The target was SPRY domain-containing protein 7 from Pancrustacea, or possibly one domain of it. The antibody Fv bound it, in the models, at a site where short stretches of strand were bordered by glycine-rich loops. All the structures and binding outcomes described here were computed, not measured.

Target sequence: MSTVSVFCCLRGCLDGFKFNSTVPHIPRENPIQLDTAFMGYEVVIVKGGQRVCGAGAALGNAPLVQSKSYFEVKVQQGGSWSIGLATRQTDLSLTKGGMDEFSWCLCSDHIIRHNKQELYKINISNGASGEIAGIQEGDVVGVSFDHIQLKFYVNGTEIDFGVTNVKGTVYPALYVDDGAILDIILDNFNYSPPSGFEKIMLEQSLL

Starting heavy and light chains: VH: EVKLVESGGDLVKPGGSLKLSCAASGFTFRRYFMSWVRQTPDKRLEWVATILPVEDLTYYPDSVKGRFTISRDNAKNTLYLQIDSLKSEDTAIYFCARGRFGKGLDYWGQGTSVTVSS VL: DIVMTQSPATLSVTPGDRVSLSCRASQTVHKVAHWYQQKSHESPRLLIKFASESASGIPSRFSGSGSGSDFTLSINSVEPEDVGVYYCQNDRRGIFTFGGGTKLEIK

In silico complex, binder last:
């Protein structure tokens, strides 16, 4: 917890907030998971750092620094959600991602956003033509990043749009509101990653 | 359109047990946390239980912990409060309320009356 | 272990008065403080959420302010229908603490 970590703990680590599910003070291998040091005040993280609900945002604990990274998020319960990437400067009290310059997210209304701009609206059929029927409870959203494009997948099917100009050191970012429950999936994926993409790896080696 | 209806309040003796119910309609029940709040005869409001939509996590104040059990049945859109080892200080009107994280209790039922008397 | 302390306990006013009700938390709660109104023979009703956001359908004469540990509910011109008890409340992920209430009466 260096000087940089002081800024990251403004949400609650230094205020004495009580979390029923806070990670115990027990040294352990550092699995990649949602980071309780980078979560909104009204966010609840459970299931060993894999499940989030409440109102606000949570970031993953490892940045996407490898050449081709992939992860998944399962929509366990519907509501208002956003899934994507953010830098640690994102406002963790926001309940929708892509509403500041620090985040790039696919939202539950099927629009990809950055800095309040609607970059792309997913083409949703009314179920008639074999287009994506919308993102439903139980669906798996895939996320791939190669430092050129951020891309999204629904149940293994690529959305035909790539977000360019993603800036900064980015982390997995999950935003929730209105009863949404999301599971981040960081290994043992439900769908094959795109060719050459791998799970997020923690660069710090634990001995 | 949002409707919360409590039932099961009664006159009971100290040491007894009671189960309160709250029927919910007009919203997607499983998406909200639900709470019980009681109003004692002196008009004070006291929170007594909350159940979250995630993993059915439950919270209680120390004053009722171990005696009160909140539960929910999402298939029936029903919230419950089991009250054991009833004491005279449990005499109150018990309200069922719907909660939104960081936004308070936005809908309340009309309450059900519990009286603990010899 | 947050305690919400309201003052005054009772406030007697004349219609048209501007009034302020105070609520103090025993430690910082940021902006997560809410206000409820309870009229005689009714359930509590959410007035103000998140320190300053009006709930749906609440008259514009009600406003909230504050952050940290000190919160205020203001009524800029009291009407006879505003008689009742006003409660502040802290909320932390569904863990609640209510203040003792302020009774508003008309002289």
């Amino acid at each position: 917890m260096s000087t940089v970590s002081v800024f990251c703990c403004l949400r609650g680590c230094l205020d004495g907030f009580k979390f029923n599910s806070t990670v115990p003070h027990i040294p352990r291998e550092n699995p990649i998971q949602l980071d309780t040091a980078f979560m909104g005040y009204e966010v609840v993280i459970v299931k060993g750092g894999q499940r989030v609900c409440g109102a606000g945002a949570a970031l993953g604990n490892a940045p996407l620094v490898q050449s081709k990274s992939y992860f998944e998020v399962k929509v366990q319960q519907g509501g208002s959600w956003s899934i994507g990437l953010a830098t640690r400067q994102t406002d963790l009290s926001l309940t929708k991602g892509g509403m500041d310059e620090f985040s790039w997210c696919l939202c539950s209304d099927h629009i990809i956003r950055h800095n309040k701009q609607e970059l792309y609206k997913i083409n949703i059929s009314n179920g008639a033509s074999g287009e994506i029927a919308g993102i439903q409870e139980g669906d798996v959203v895939g996320v791939s990043f190669d430092h050129i494009q951020l891309k999204f997948y629904v149940n293994g099917t690529e959305i035909d749009f790539g977000v360019t100009n993603v800036k900064g050191t980015v982390y997995p970012a999950l935003y929730v509101d209105d009863g949404a429950i999301l599971d981040i999936i960081l290994d043992n994926f439900n769908y094959s990653p795109p060719s050459g993409f791998e799970k997020i790896m923690l660069e710090q080696s634990l001995l | 359109e949002v409707k919360l209806v409590e039932s099961g309040g009664d006159l009971v003796k100290p040491g007894g047990s009671l189960k309160l119910s709250c029927a919910a309609s007009g919203f997607t029940f499983r998406r909200y946390f639900m709470s019980w709040v009681r109003q004692t005869p002196d008009k004070r409001l006291e929170w007594v239980a909350t159940i979250l939509p995630v993993e059915d996590l439950t919270y209680y104040p120390d004053s009722v912990k171990g005696r009160f059990t909140i539960s929910r049945d999402n298939a029936k859109n029903t919230l419950y409060l089991q009250i054991d080892s009833l004491k005279s200080e449990d005499t109150a009107i018990y309200f069922c309320a719907r909660g939104r994280f960081g936004k308070g209790l936005d809908y309340w039922g009309q309450g059900t009356s519990v009286t603990v008397s010899s | 272990d947050i305690v919400m302390t309201q003052s005054p306990a009772t406030l007697s006013v004349t219609p048209g008065d501007r009034v302020s009700l105070s609520c103090r938390a025993s430690q910082t709660v940021h902006k997560v403080a809410h206000w409820y109104q309870q009229k005689s023979h009714e359930s509590p009703r959410l007035l103000i959420k998140f320190a300053s956001e009006s709930a749906s359908g609440i008259p514009s004469r009600f406003s909230g302010s504050g952050s940290g540990s000190d919160f205020t509910l203001s009524i800029n011109s009291v009407e006879p229908e505003d008689v009742g008890v006003y409660y502040c409340q802290n909320d932390r992920r569904g863990i609640f603490t209510f203040g003792g209430g302020t009774k508003l009466e008309i002289k």

Residues were numbered sequentially along each chain, not by an antibody scheme. The strands of the site supplied target V44, V46, R51, C53, Q77 and I181, and the loops supplied Y41, E42, E137 and D178, among others. Each design was built on and compared with the template, meaning the best design up to that point.

The first design combined heavy R31K with light H30G. Heavy R31 had rested against target Q77 and G78, and light H30 against target Y41. The pair was predicted to weaken binding and was dropped. The lysine stayed on Q77 and hydrogen-bonded to the backbone of G78, but the glycine made no lasting contact, and light R92 lost its hydrogen bond to the Y41 backbone. Removing a ring from beside Y41 may have been costly, although neither change was tested alone.

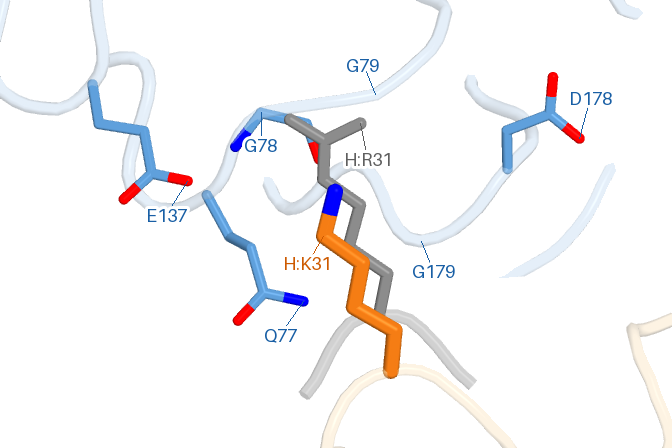
Heavy R31K near target Q77 and G78, with the old side chain in gray, the new one in orange and target residues in blue. These views use one predicted model apiece and draw its polar contacts as dashes; a bond that most other predictions lack is treated as absent in the text.

Heavy R31Y replaced the same arginine, on target Q77 and G78, with an aromatic residue. Predicted binding was about the same, so the template stood. Tyrosine kept those contacts and hydrogen-bonded to target E137, while heavy R30 stopped packing against Q77 and light R92 again lost its bond to Y41. Gains and losses may have cancelled, and the position did not seem to require a positive charge.

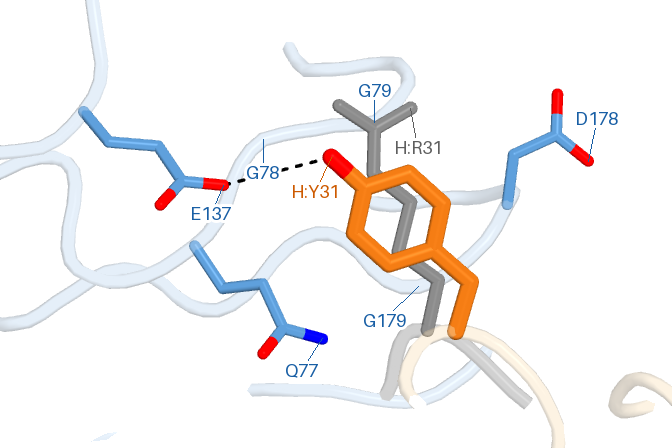
Heavy R31Y beside target Q77, G78 and E137.

Heavy R31K/E55D paired the lysine with a shorter acid in CDR-H2, where E55 had touched target V46 and formed a salt bridge with target R51. This design outperformed the starting antibody in silico and became the template. K31 behaved as before, and D55 kept the salt bridge while leaving V46. Aspartate may have held the charge pair with less flexibility, but the gain could not be assigned to either change.

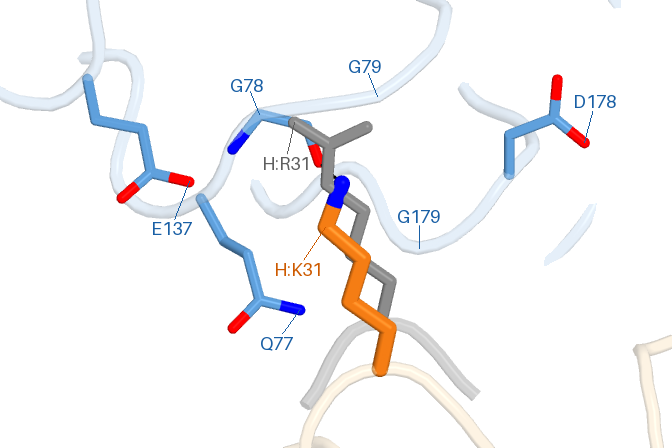
Heavy R31K with target Q77, G78 and G79.

Next came heavy R30N with light R92I. Heavy R30 had hydrogen-bonded to and lain against target Q77 and formed a salt bridge with E137, while light R92 had lain against target Y41 and bonded to its backbone. The design underperformed severely in silico and was discarded. No reliable bound arrangement emerged, so its contacts could not be read. Losing long hydrogen-bond donors in two parts of the interface at once was a plausible cause.

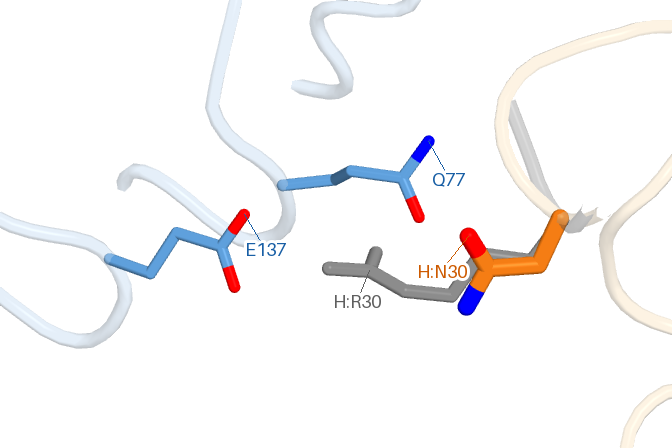
Heavy R30N, overlaid on the template's pose, with target Q77 and E137.

In heavy K31N/L57I, the replaced lysine had contacted target Q77 and the G78 backbone, and the leucine had touched target V46. Modelled binding weakened, and neither change was kept. N31 hydrogen-bonded to Q77 but no longer reached G78, while I57 still met V46. The shorter reach of asparagine or the different branching of isoleucine could have been responsible.

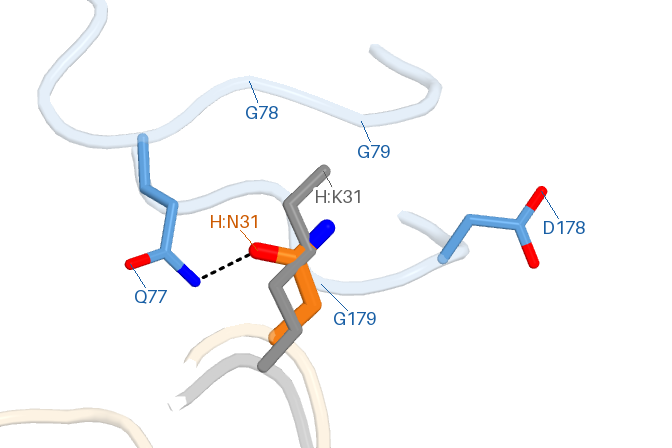
Heavy K31N near target Q77 and G78.

Light R93K altered a CDR-L3 arginine that had hydrogen-bonded to the backbone of target G40, Y41 and V43, bonded to E42 through its own backbone, and lain along E42, V43 and V44. The change was predicted to weaken binding greatly and was rejected. The complex could not be modelled with confidence. Evidently a positive charge was not enough here, perhaps because lysine's amine could not reproduce the hydrogen-bond geometry that this loop offered.

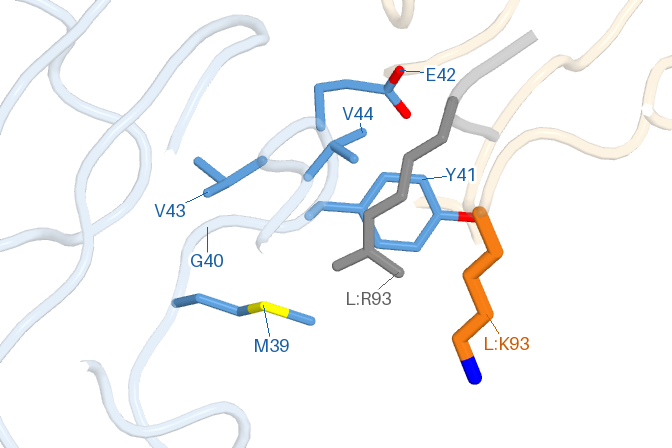
Light R93K, overlaid on the template's pose, with target G40, Y41, E42, V43 and V44.

Heavy R30H changed only the arginine that had linked target Q77 and E137. It fell far below the template in silico and was set aside. Again the model gave no trustworthy placement. Histidine is shorter and usually neutral, so it probably could not replace the salt bridge. Losing this arginine might therefore have been enough to explain the earlier R30N result too.

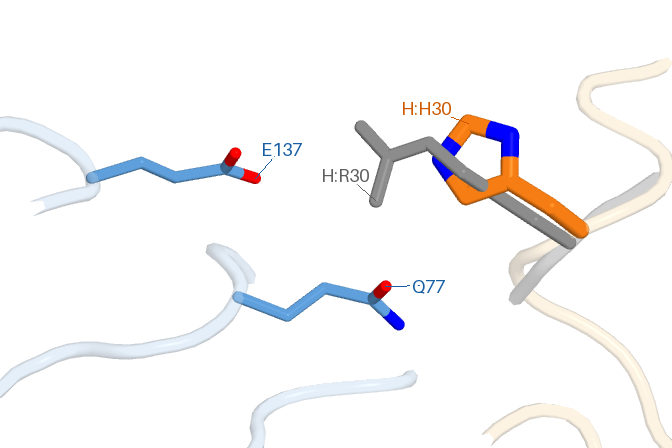
Heavy R30H, overlaid on the template's pose, with target Q77 and E137.

Heavy P53Y replaced a CDR-H2 proline that had only grazed target I181. It was predicted to strengthen binding and joined the template. The tyrosine settled against target C53, G179 and I181, and heavy R30 regained a backbone hydrogen bond to Q77, although heavy K31 lost its hold on Q77 and G78. The ring probably covered a largely nonpolar patch that proline had been too small to reach.

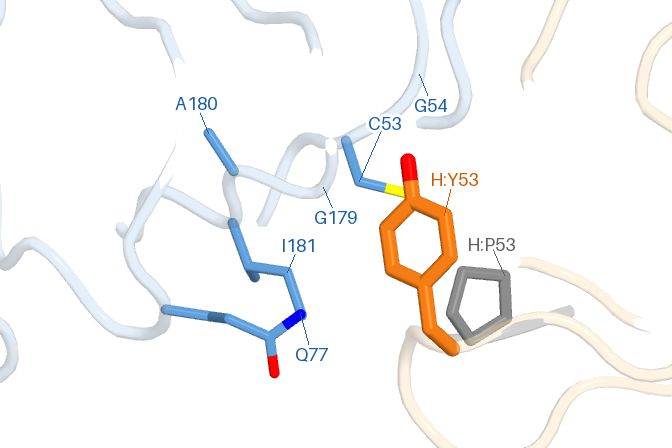
Heavy P53Y against target C53, G179 and I181.

Heavy T58K changed a residue that had made no persistent contact with the target. The design performed about as well as the template in silico and was not adopted. The lysine found no partner either, although heavy K31 now touched target G179. A charge this far from the target presumably had little to act on.

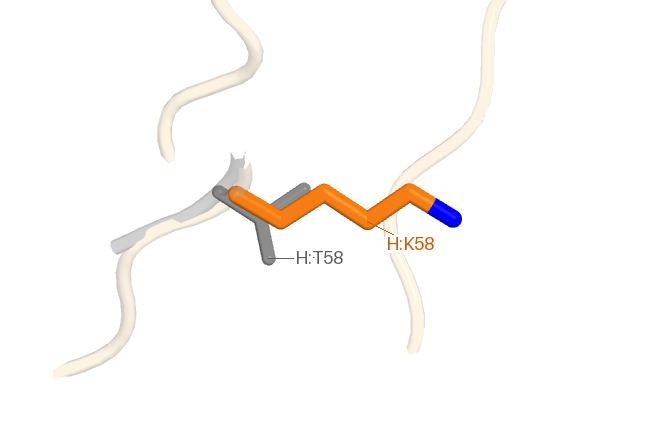
Heavy T58K, with no target residue close enough to be drawn.

Heavy L52I/Y53F altered the leucine on target V44 and the tyrosine on target C53, G179 and I181. It underperformed in silico, leaving the template as it was. Both new residues kept the same partners, but heavy R30 lost its backbone bond to Q77. The contacts explained little else, and the missing hydroxyl could not be separated from the altered shape at position 52.

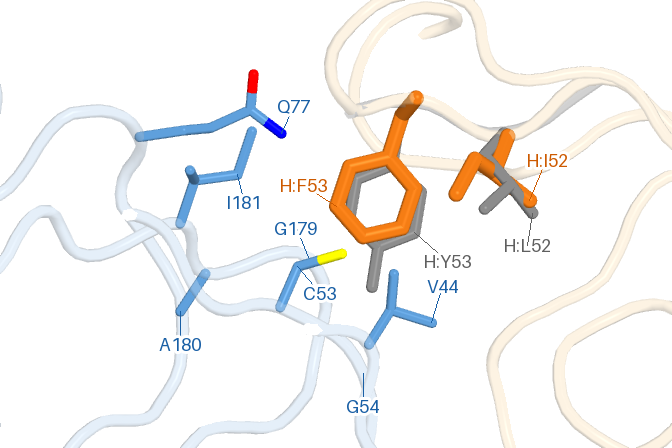
Heavy L52I/Y53F with target V44, C53, G179 and I181.

Heavy K31N/L57T changed two residues that by now only brushed the target, K31 around Q77, G78 and G179, and L57 at V44 and V46. The pair was predicted to weaken binding and was not carried forward. N31 remained at the fringe, and T57 just reached V46. Threonine offered less nonpolar surface to the valines, but both designs that changed L57 also contained K31N, so the cause stayed open.

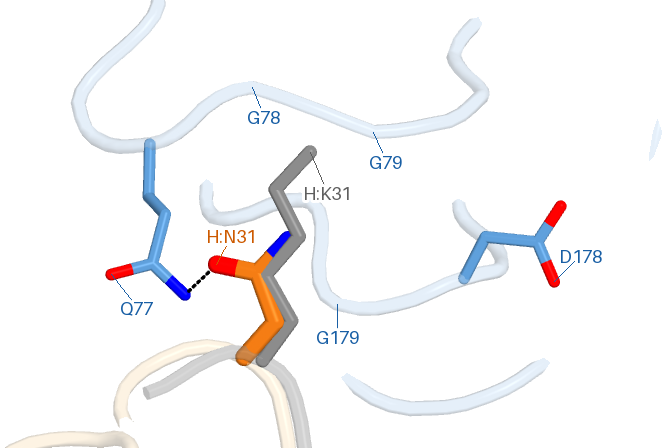
Heavy K31N near target Q77, G78, D178 and G179.

Light D91G removed an aspartate that had sat close to target E42, another acid. The design outperformed the template in silico and took its place. Glycine scarcely touched E42, and heavy K31 came to rest on target G179. Relief of repulsion between the negative charges was the likeliest reason, showing how a change could help without making a substantial contact of its own.

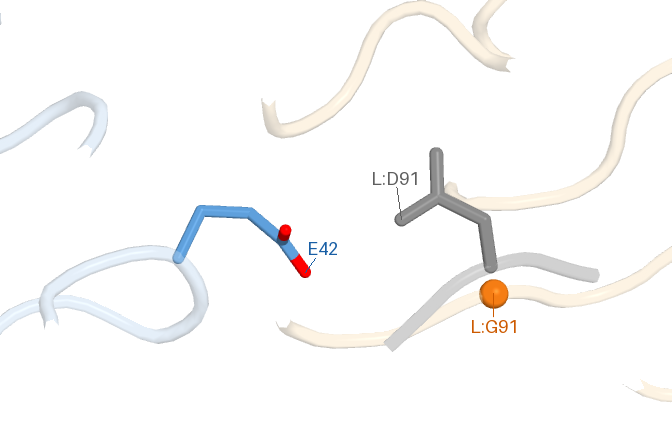
Light D91G beside target E42.

Light R93S put a small polar residue in place of the arginine that had bonded along target G40 to V43 and lain against E42 and V44. Predicted binding was essentially unchanged, and the arginine was retained. Serine hydrogen-bonded to the Y41 backbone and engaged E42 through both its side chain and its backbone. Given the lysine result, suitably placed hydrogen bonds seemed to matter more than charge, although serine was tested after light D91G and lysine before it.

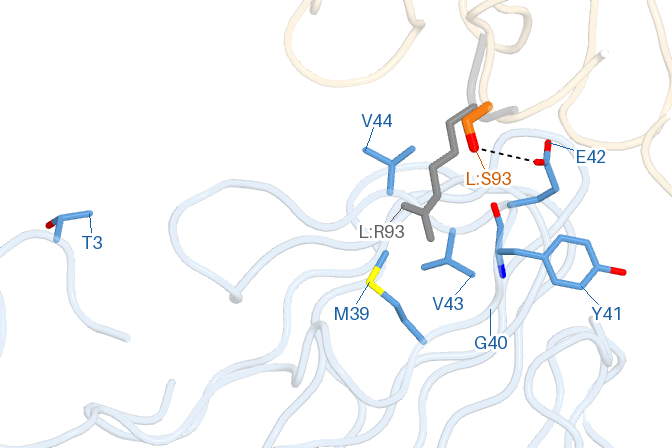
Light R93S with target G40, Y41, E42 and V43.

Heavy R100K/F101Y changed CDR-H3, where R100 had formed a salt bridge with target D178 and F101 had lain against target V44 and G54. This design underperformed in silico and was dropped. K100 kept the salt bridge and Y101 kept the same neighbors, so the contacts did not account for the loss. Lysine may have paired less well with D178, or the added hydroxyl may have suited the nonpolar surface poorly.

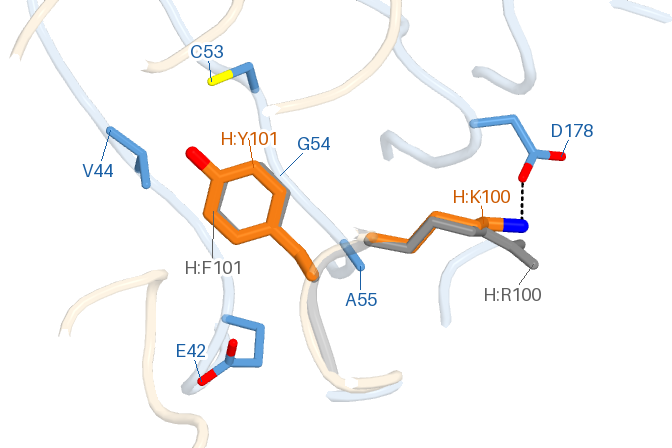
Heavy R100K/F101Y with target V44, G54 and D178.

The best design overall carried heavy R31K/P53Y/E55D and light D91G. It was predicted to bind far more strongly than the starting antibody, with a confidently modelled interface in which heavy D55 formed salt bridges with both target K47 and R51.

Final heavy and light chains: VH: EVKLVESGGDLVKPGGSLKLSCAASGFTFRKYFMSWVRQTPDKRLEWVATILYVDDLTYYPDSVKGRFTISRDNAKNTLYLQIDSLKSEDTAIYFCARGRFGKGLDYWGQGTSVTVSS VL: DIVMTQSPATLSVTPGDRVSLSCRASQTVHKVAHWYQQKSHESPRLLIKFASESASGIPSRFSGSGSGSDFTLSINSVEPEDVGVYYCQNGRRGIFTFGGGTKLEIK

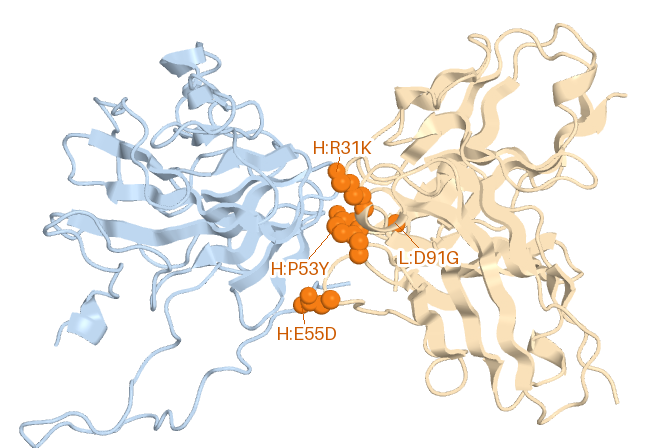
The whole final complex, with the target in pale blue, the antibody in pale orange and the side chains that differ from the start as orange spheres.

Taken together, the predictions favored arginine at heavy 30 for target Q77 and E137, and a large ring, tyrosine in the best design, at heavy 53 over target C53, G179 and I181. They favored an acid at heavy 55 facing target K47 and R51, and glycine over an acid at light 91 beside target E42. Light 93 accepted arginine or serine as a hydrogen-bond partner for the Y41 loop, while heavy 31 tolerated several large side chains and heavy 58 seemed to matter little.

On weaker evidence from paired changes, the models favored keeping heavy L52, L57 and F101 on the target's V44 and V46 surface, heavy R100 on D178, and light H30 and R92 on Y41. The clearest things to avoid were shorter replacements at heavy 30, lysine at light 93 and a negative charge next to target E42.